# Fitting a minibinder to a Streptomyces DUF7674 protein

The surface this binder covers is mostly helical. It includes a patch of aromatic and other nonpolar side chains, an acidic edge, and a stretch rich in threonine. It belongs to a DUF7674 domain-containing protein from Streptomyces.

Target sequence: MSTPTWWSELLGASQVLAESDREEVREWRNKPDGEDLVVPTERDEDDVPPLTARLGLLAGAFCKNVPAMPSEERRRVLGVLERIMATESHEDRTAVGTGFLEPLLMAWDEGFDLRLIWGELGRESRSFCLALNEFWGVESPDWMRGE

Starting minibinder, 63 residues: NEEETEEGSTSKEKRKRDREKLLKEFAKEIIEESEEELSEEEISEKAQFKLFDKFWEFPQKKN

A model of the two together, with the target as the first chain:
Amino acid sequence: MSTPTWWSELLGASQVLAESDREEVREWRNKPDGEDLVVPTERDEDDVPPLTARLGLLAGAFCKNVPAMPSEERRRVLGVLERIMATESHEDRTAVGTGFLEPLLMAWDEGFDLRLIWGELGRESRSFCLALNEFWGVESPDWMRGE
Amino acid sequence: NEEETEEGSTSKEKRKRDREKLLKEFAKEIIEESEEELSEEEISEKAQFKLFDKFWEFPQKKN
Repeated sequence: MSTPTWWSELLGASQVLAESDREEVREWRNKPDGEDLVVPTERDEDDVPPLTARLGLLAGAFCKNVPAMPSEERRRVLGVLERIMATESHEDRTAVGTGFLEPLLMAWDEGFDLRLIWGELGRESRSFCLALNEFWGVESPDWMRGE
Repeated sequence: NEEETEEGSTSKEKRKRDREKLLKEFAKEIIEESEEELSEEEISEKAQFKLFDKFWEFPQKKN
């Protein structure tokens, strides 16, 4: 079960993310030892990167594009993530948490201005980020806790 | 006292180092426990899931 049912919903929220994932999958399938002729008539769901790697790439693309991304697009992406964190299985929540939300915090550690999108994260997503900060002993700033 | 050396970013850099160290330890565990040949990406994903399990267990001891 490498590709969850909500994957198309996530990619549908942002063309930038959809293009990034498409390129990653293409590169994955075209590795030197893996020719592009595998499963020529039918897509192999298992011939994709692991879910957390795909989510991590999306998180990076998201952070890189936030300054130019329309606020409606940002809210759509973050809204899909929040629905997953709030309503999907433990396994799906784990994947989004470790694959997308944790990379957001890592980007923050490296200088990404997380304040730009913090207010657009939903409650479950924000709670997860706060808990991760506590787990690692990183103090959450007032703007994270005040919301 | 406000010596502005690296204190403002020290905990974040420690998080980065500690996370990388723990993931490497989990990756070694996964390789040693697996009889299968796993891709580097698969090992990384499994290591991340082990870390997440540890994250959830930590608050339970405090409760």

The binder's second helix faces the acidic edge, formed by target E102, D109 and E110, and rests against target W136. Its third helix runs from target P50 past T52, T94 and T98 to the aromatic patch around F128 and F135.

All structures and binding changes here are computed predictions, with no measurement to confirm them. Every mutation is in the binder, and each mutant is compared with the current lead, initially the starting design.

## Across both contact helices

What does K12L+R15K+E41Q+Q48W do? Binder K12 touches target W108 and D109, R15 forms a salt bridge to D109, E41 meets target W28 and P50, and Q48 hydrogen-bonds to target T52. The combination is computed to be strongly unfavorable. No reliable bound structure emerges, so the damage cannot be traced to one mutation.

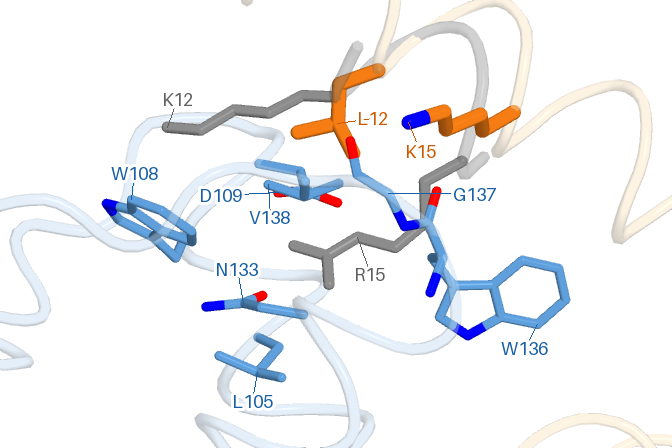
R15K and K12L overlaid on the earlier pose, with old side chains in gray, new ones in orange, and target residues including W108, D109 and W136 in blue. In every panel, a dashed line is a polar contact in that particular model; the text counts only contacts that most of the models share.

How does D18L+F49Y fare, given that D18 lies against target W136 and F49 against target T52 and T94? It is computed to be neutral. Both new side chains keep those partners, suggesting some tolerance at these sites, although binder E45 loses a hydrogen bond to target T52.

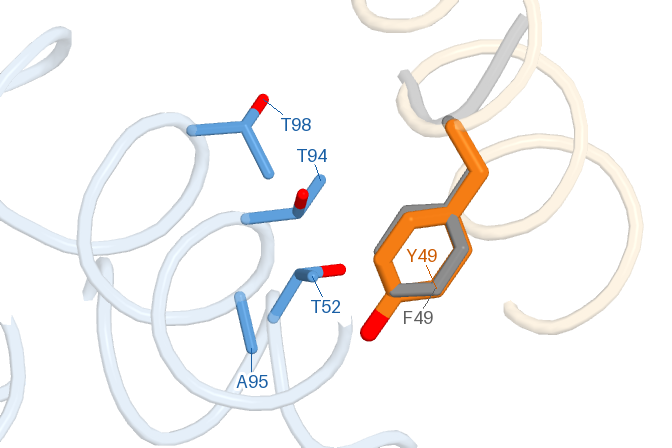
F49Y beside target T52, T94, A95 and T98.

What about R19K+E42D+E45H+F55H? R19 pairs with target E102, E42 grazes target P50, E45 hydrogen-bonds to target L51 and T52, and F55 sits in the aromatic patch. Together the mutations are computed to be highly unfavorable. The binder can no longer be placed with confidence, perhaps because several separate footholds change at once.

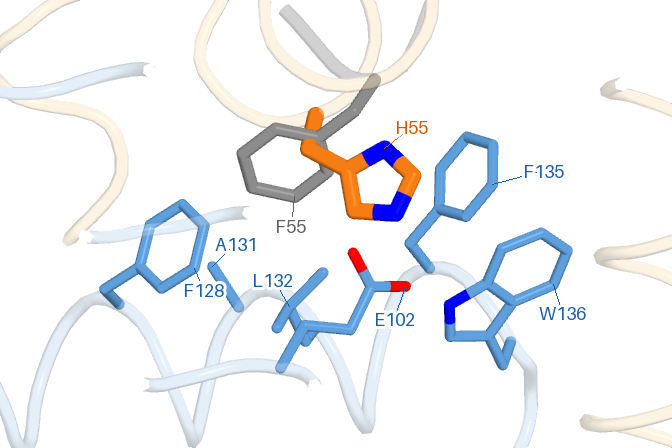
F55H among target F128, L132, F135 and W136.

What follows from S11V+F55Y? S11 touches target V138, while F55 nestles against target F128, A131, L132 and F135. This pair is computed to be unfavorable. V11 keeps its contact and Y55 adds hydrogen bonds to target E102 and W136, but binder E41 and E45 lose contacts farther along the helix. Accommodating the hydroxyl may shift the helix, though its effect is not isolated.

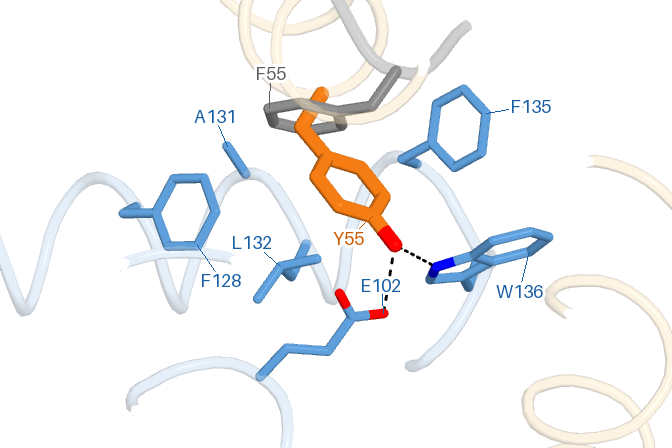
F55Y with target E102, F128, F135 and W136.

How does the interface respond to K12E+F58W, where K12 leans on target W108 and D109 and F58 on target F135? The change is computed to be unfavorable. E12 retains only D109, while W58 reaches target E134 as well as F135. Binder R15 loses target M106 and E45 loses a hydrogen bond to target T52, but the contacts do not single out a cause.

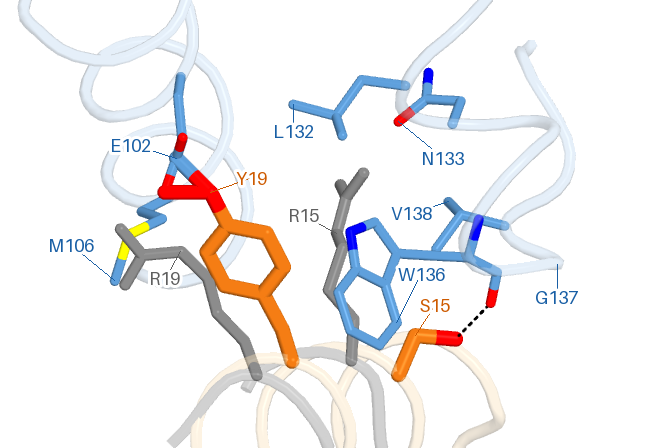
R15S and R19Y near target E102, M106, N133 and W136, from the separate mutant R15S+R19Y+Q48R+F58H.

And what of R15S+R19Y+Q48R+F58H? The two original arginines form salt bridges with target D109 and E102, Q48 bonds to target T52, and F58 touches target F135. This mutant is computed to be very unfavorable and has no dependable binding pose. Removing two positive charges from the acidic edge is a plausible contributor.

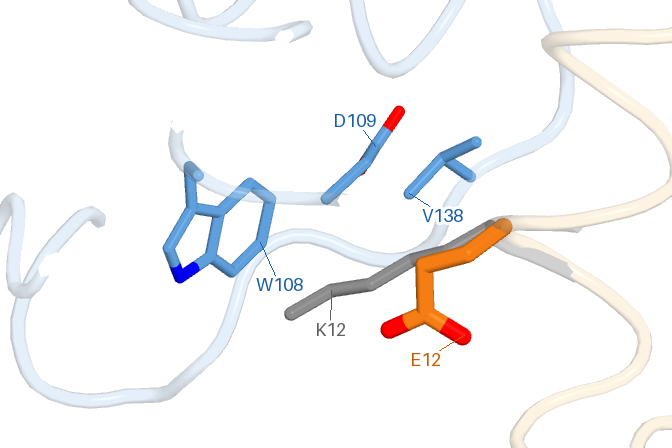
K12E, from the mutant K12E+F58W, beside target W108, D109 and V138.

## The threonine stretch and its flanks

What happens with K14R+Q48K? K14 has no lasting contact with the target, and Q48 hydrogen-bonds to target T52. The pair is computed to be strongly favorable and becomes the current lead. R14 just brushes target G137, while K48 lies against target T98. Binder F49 gains target E91 and A95, and W56 gains target R93. The third helix may sit better, and the added positive charge may suit an acidic target, but neither mutation can be credited alone.

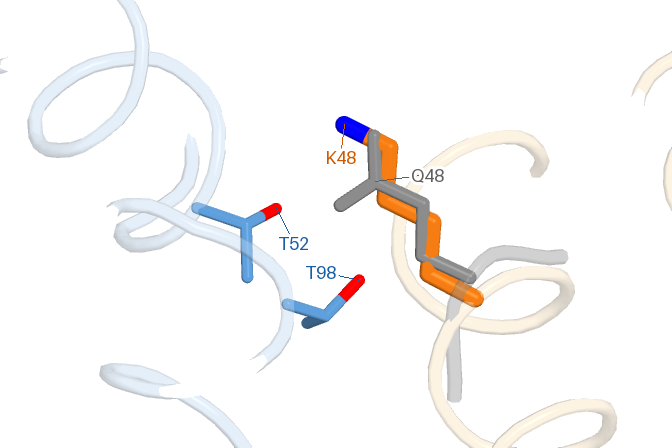
Q48K with target T52 and T98.

Does S11T+F58W alter the picture? In this lead, S11 meets target V138 and F58 meets target E134 and F135. The result is computed to be unfavorable. Both replacements keep their partners, and binder R14 gains hydrogen bonds to the target backbone. However, binder K12 lets go of target W108 and W56 of target R93, so the cost may lie away from the mutated sites.

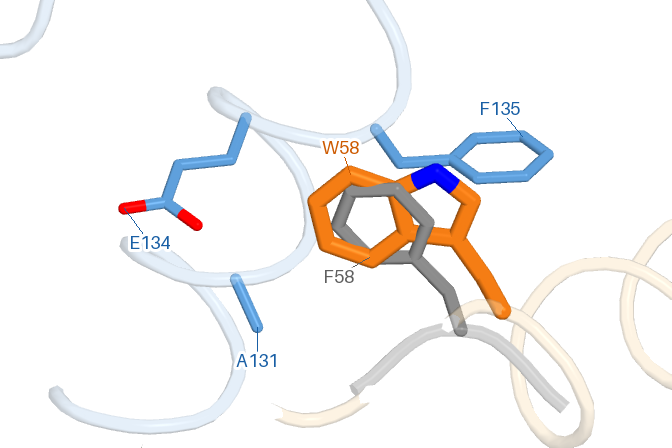
F58W beside target A131, E134 and F135.

What comes of F49Y+F52M? F49 covers target E91, T94 and A95, and F52 contacts target T94, T98, E102, F128 and L132. This mutant is computed to be favorable, and both mutations join the current lead. Y49 touches target T52 and T94, M52 keeps T94, T98 and F128, and binder K48 gains a hydrogen bond to T52. Flexible methionine may let its neighbors settle, though its share cannot be separated from the tyrosine's.

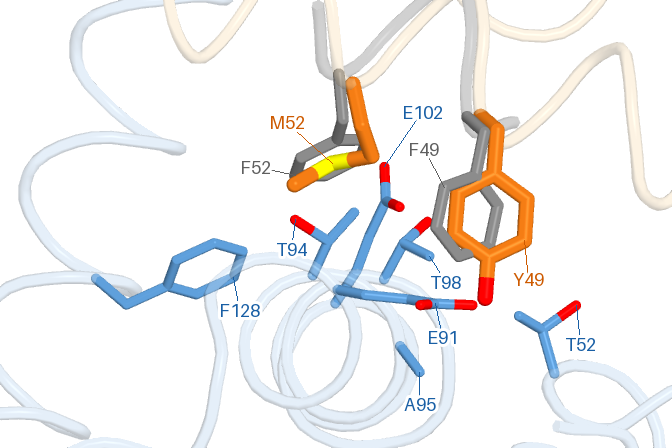
F52M and F49Y facing target T52, T94, T98 and F128.

How does D18N+E45D compare? D18 rests on target W136. E45 lies against target P50 and hydrogen-bonds to the backbone of target L51 and T52, as well as to the T52 side chain. The swap is computed to make little difference, and the lead stays. N18 keeps its contact, and the shorter D45 still bonds to T52, which may be enough despite the loss of its L51 bond and of binder K48's bond to T52.

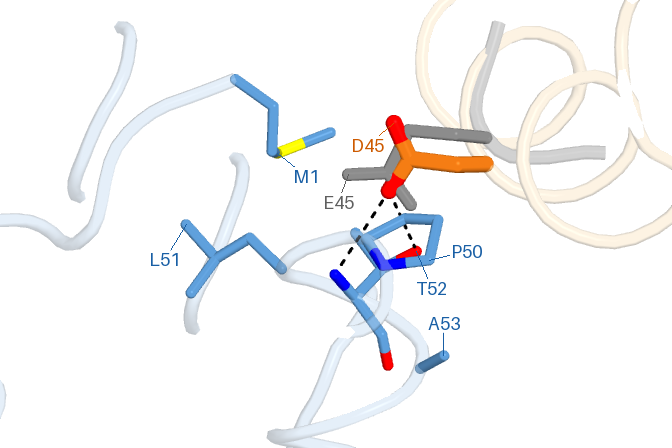
E45D near target P50, L51 and T52.

What is the effect of E45Y+F58E, which replaces that same glutamate and the ring lying on target E134 and F135? It is computed to be strongly unfavorable. Y45 keeps only target P50, E58 keeps only F135, and binder K48 loses its bond to target T52. Tyrosine may be too bulky for its site, and an acid probably makes a poor neighbor for E134 and F135.

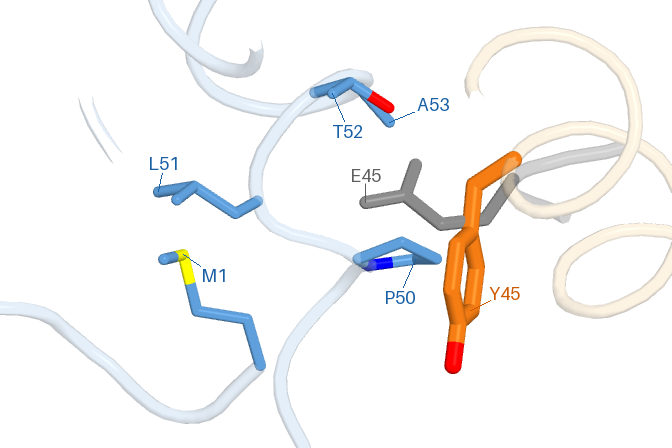
E45Y against target P50, L51, T52 and A53.

## The two ends of the third helix

Where does W56Y+F58W+P59H+K62N take the design? W56 touches target H90 and F128 and hydrogen-bonds to T94, F58 lies on target E134 and F135, and neither P59 nor K62 has a steady partner. The set is computed to be favorable, so all four carry forward into the current lead. Y56 rests on H90 and T94 and retains the hydrogen bond, W58 keeps both partners, H59 skims target A131, and N62 remains free. F58W also appears in two unfavorable mutants, so the gain may come from its companions or depend on them.

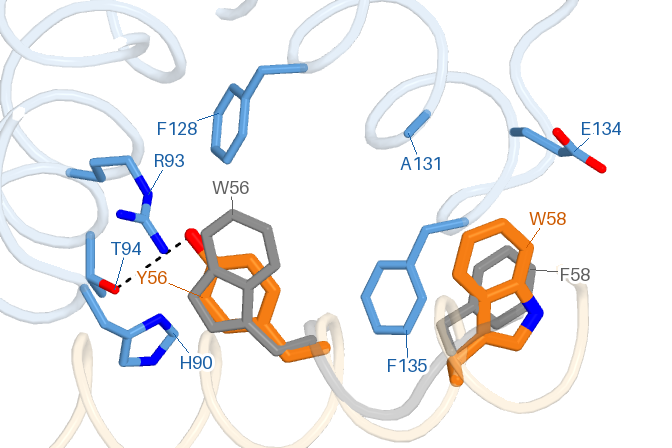
W56Y and F58W with target H90, T94, E134 and F135.

What does K12L+E41W+E45L+Y56T bring? K12 contacts target W108 and D109, E41 meets target W28 and P50, E45 bonds to target L51 and T52, and Y56 bonds to target T94. The outcome is computed to be highly unfavorable. L12 adds target V138 and W41 adds target A53, but L45 keeps only P50, and T56 scarcely reaches target H90. The extra nonpolar contact apparently cannot offset a poorer fit along the third helix.

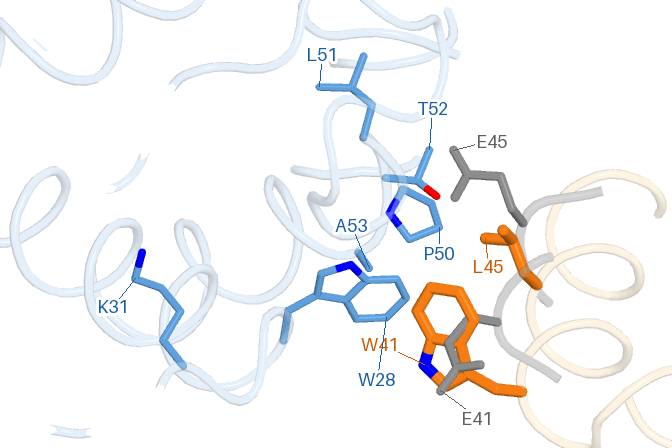
E45L and E41W beside target W28, P50, T52 and A53.

How about K12E+E45D, which reverses the charge next to target W108 and D109 and shortens the acid bonded to target L51 and T52? This is computed to be roughly neutral and is not kept. E12 sits near the like-charged D109, while D45 again holds on to T52. A positive charge at binder position 12 therefore seems dispensable.

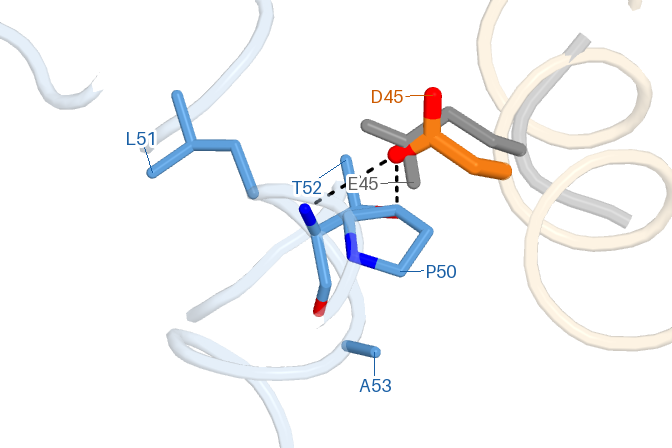
E45D with target P50, L51, T52 and A53.

## The acidic edge and the third helix together

What happens under R15L+Y49F? R15 lies along target M106, W136 and V138, forms a salt bridge with D109 and hydrogen-bonds to N133. Y49 touches target T52, T94 and A95. The pair is computed to be unfavorable. L15 retains only W136, binder S11 and D18 lose their contacts, and F49 trades target T52 for E91. Losing arginine's polar network is a likely cause, though Y49F may contribute.

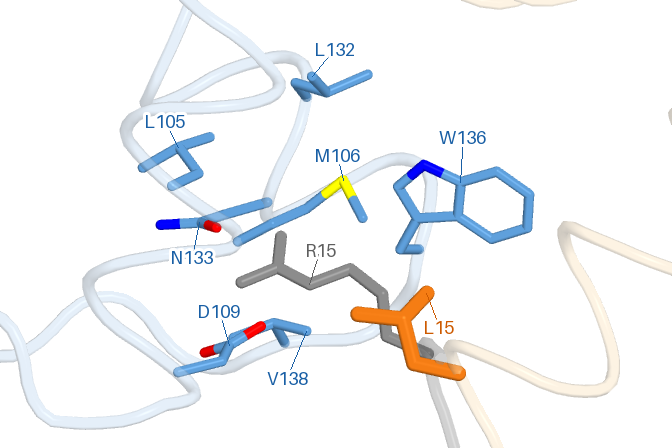
R15L among target M106, D109, N133 and W136.

How does R15K+F55I turn out, changing that arginine along with the ring on target F128, A131, L132 and F135? It is computed to be unfavorable. K15 preserves the salt bridge to target D109 but loses N133 and M106, and I55 reaches only L132 and F135. Keeping charge and nonpolar character apparently falls short, so shape probably matters at one or both sites.

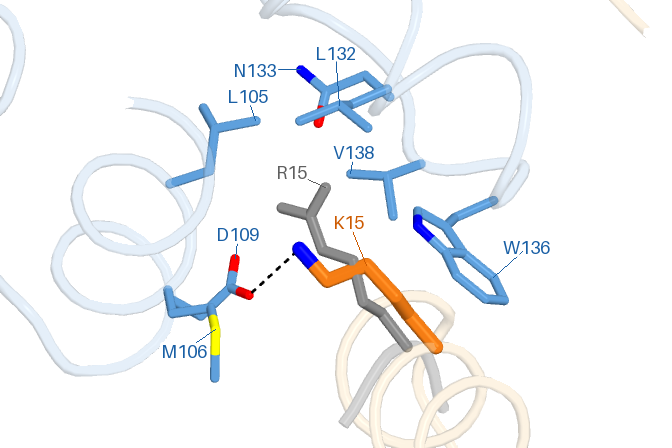
R15K near target M106, D109, N133 and W136.

What about E45A+H59F, where E45 hydrogen-bonds to target L51 and T52 and H59 only grazes target A131? Binding is computed to be about unchanged, and the lead stands. A45 touches only target P50, while F59 settles against A131. Unless F59 is compensating, the glutamate's hydrogen bonds matter less than they appear to. Bulk may better explain why the mutants with histidine, tyrosine or leucine here fare poorly.

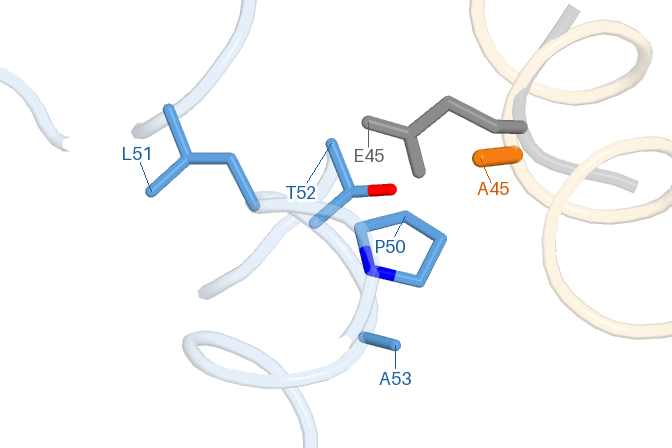
E45A beside target P50, L51 and T52.

What results from R15E+F55W, given R15's salt bridge to target D109 and F55's seat in the aromatic patch? The combination is computed to be strongly unfavorable. E15 puts a negative charge near D109 and lacks the bond to target N133, whereas W55 keeps the old ring's partners. Repulsion is the likelier explanation, although the larger ring may also carry a cost.

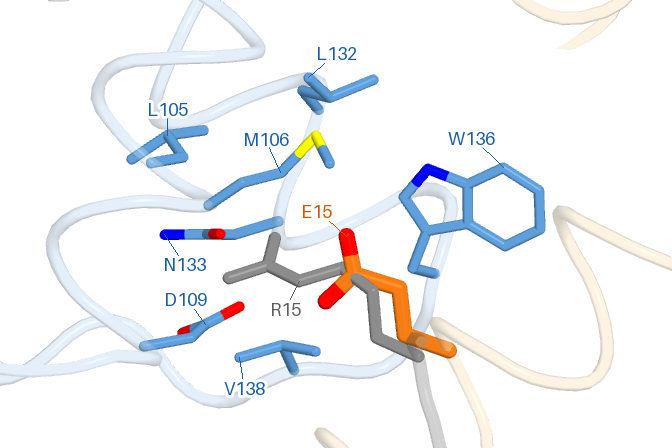
R15E with target D109, N133, W136 and V138.

How does R15Q+R19E perform, replacing the arginines paired with target D109 and E102? This mutant is computed to be unfavorable. Q15 still lies on target M106, W136 and V138 but makes neither the salt bridge nor the hydrogen bond, and E19 faces the like charge of E102. Packing alone seems insufficient along this edge.

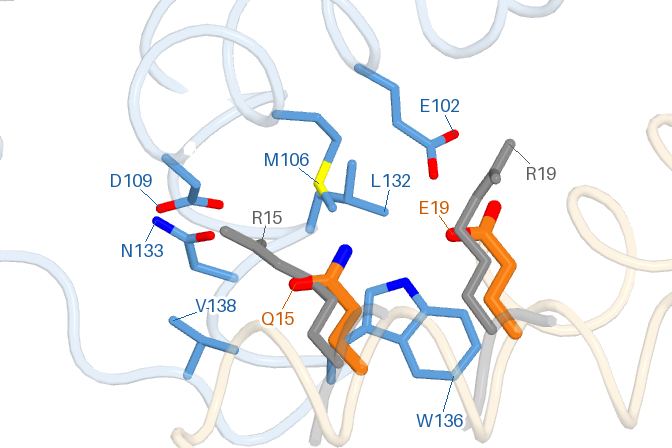
R15Q and R19E facing target E102, D109, N133 and W136.

## What this surface asks of a binder

The best design overall carries K14R+Q48K+F49Y+F52M+W56Y+F58W+P59H+K62N, and its binding is computed to be far more favorable than that of the starting design.

Its sequence: NEEETEEGSTSKERRKRDREKLLKEFAKEIIEESEEELSEEEISEKAKYKLMDKFYEWHQKNN

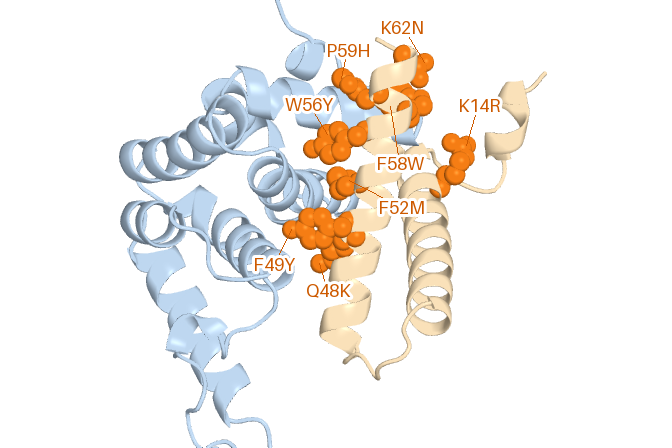
The whole final complex, with the target in pale blue, the binder in pale orange, and side chains that differ from the start as orange spheres.

On the binder's second helix, the predictions favor arginine at positions 15 and 19, pairing with target D109 and E102 while lying against W136. Every mutant that replaces either arginine fares worse, even with lysine, although each includes other mutations. Binder positions 12 and 18 look more forgiving.

On the third helix, they favor phenylalanine at 55 in the aromatic patch, with K48, Y49 and M52 along the target's threonines. Binder position 56 suits an aromatic side chain that can hydrogen-bond to target T94, and position 58 suits an aromatic ring against target F135, with no clear advantage for tryptophan itself. Position 45 accepts glutamate, aspartate or alanine in the combinations tried. Because the gains arrive in groups, the evidence supports those groups more firmly than any single member.

The predictions argue against acids at binder positions 15, 19 and 58, bulky replacements at 45, a small side chain at 56, and exchanging F55 even for another aromatic residue.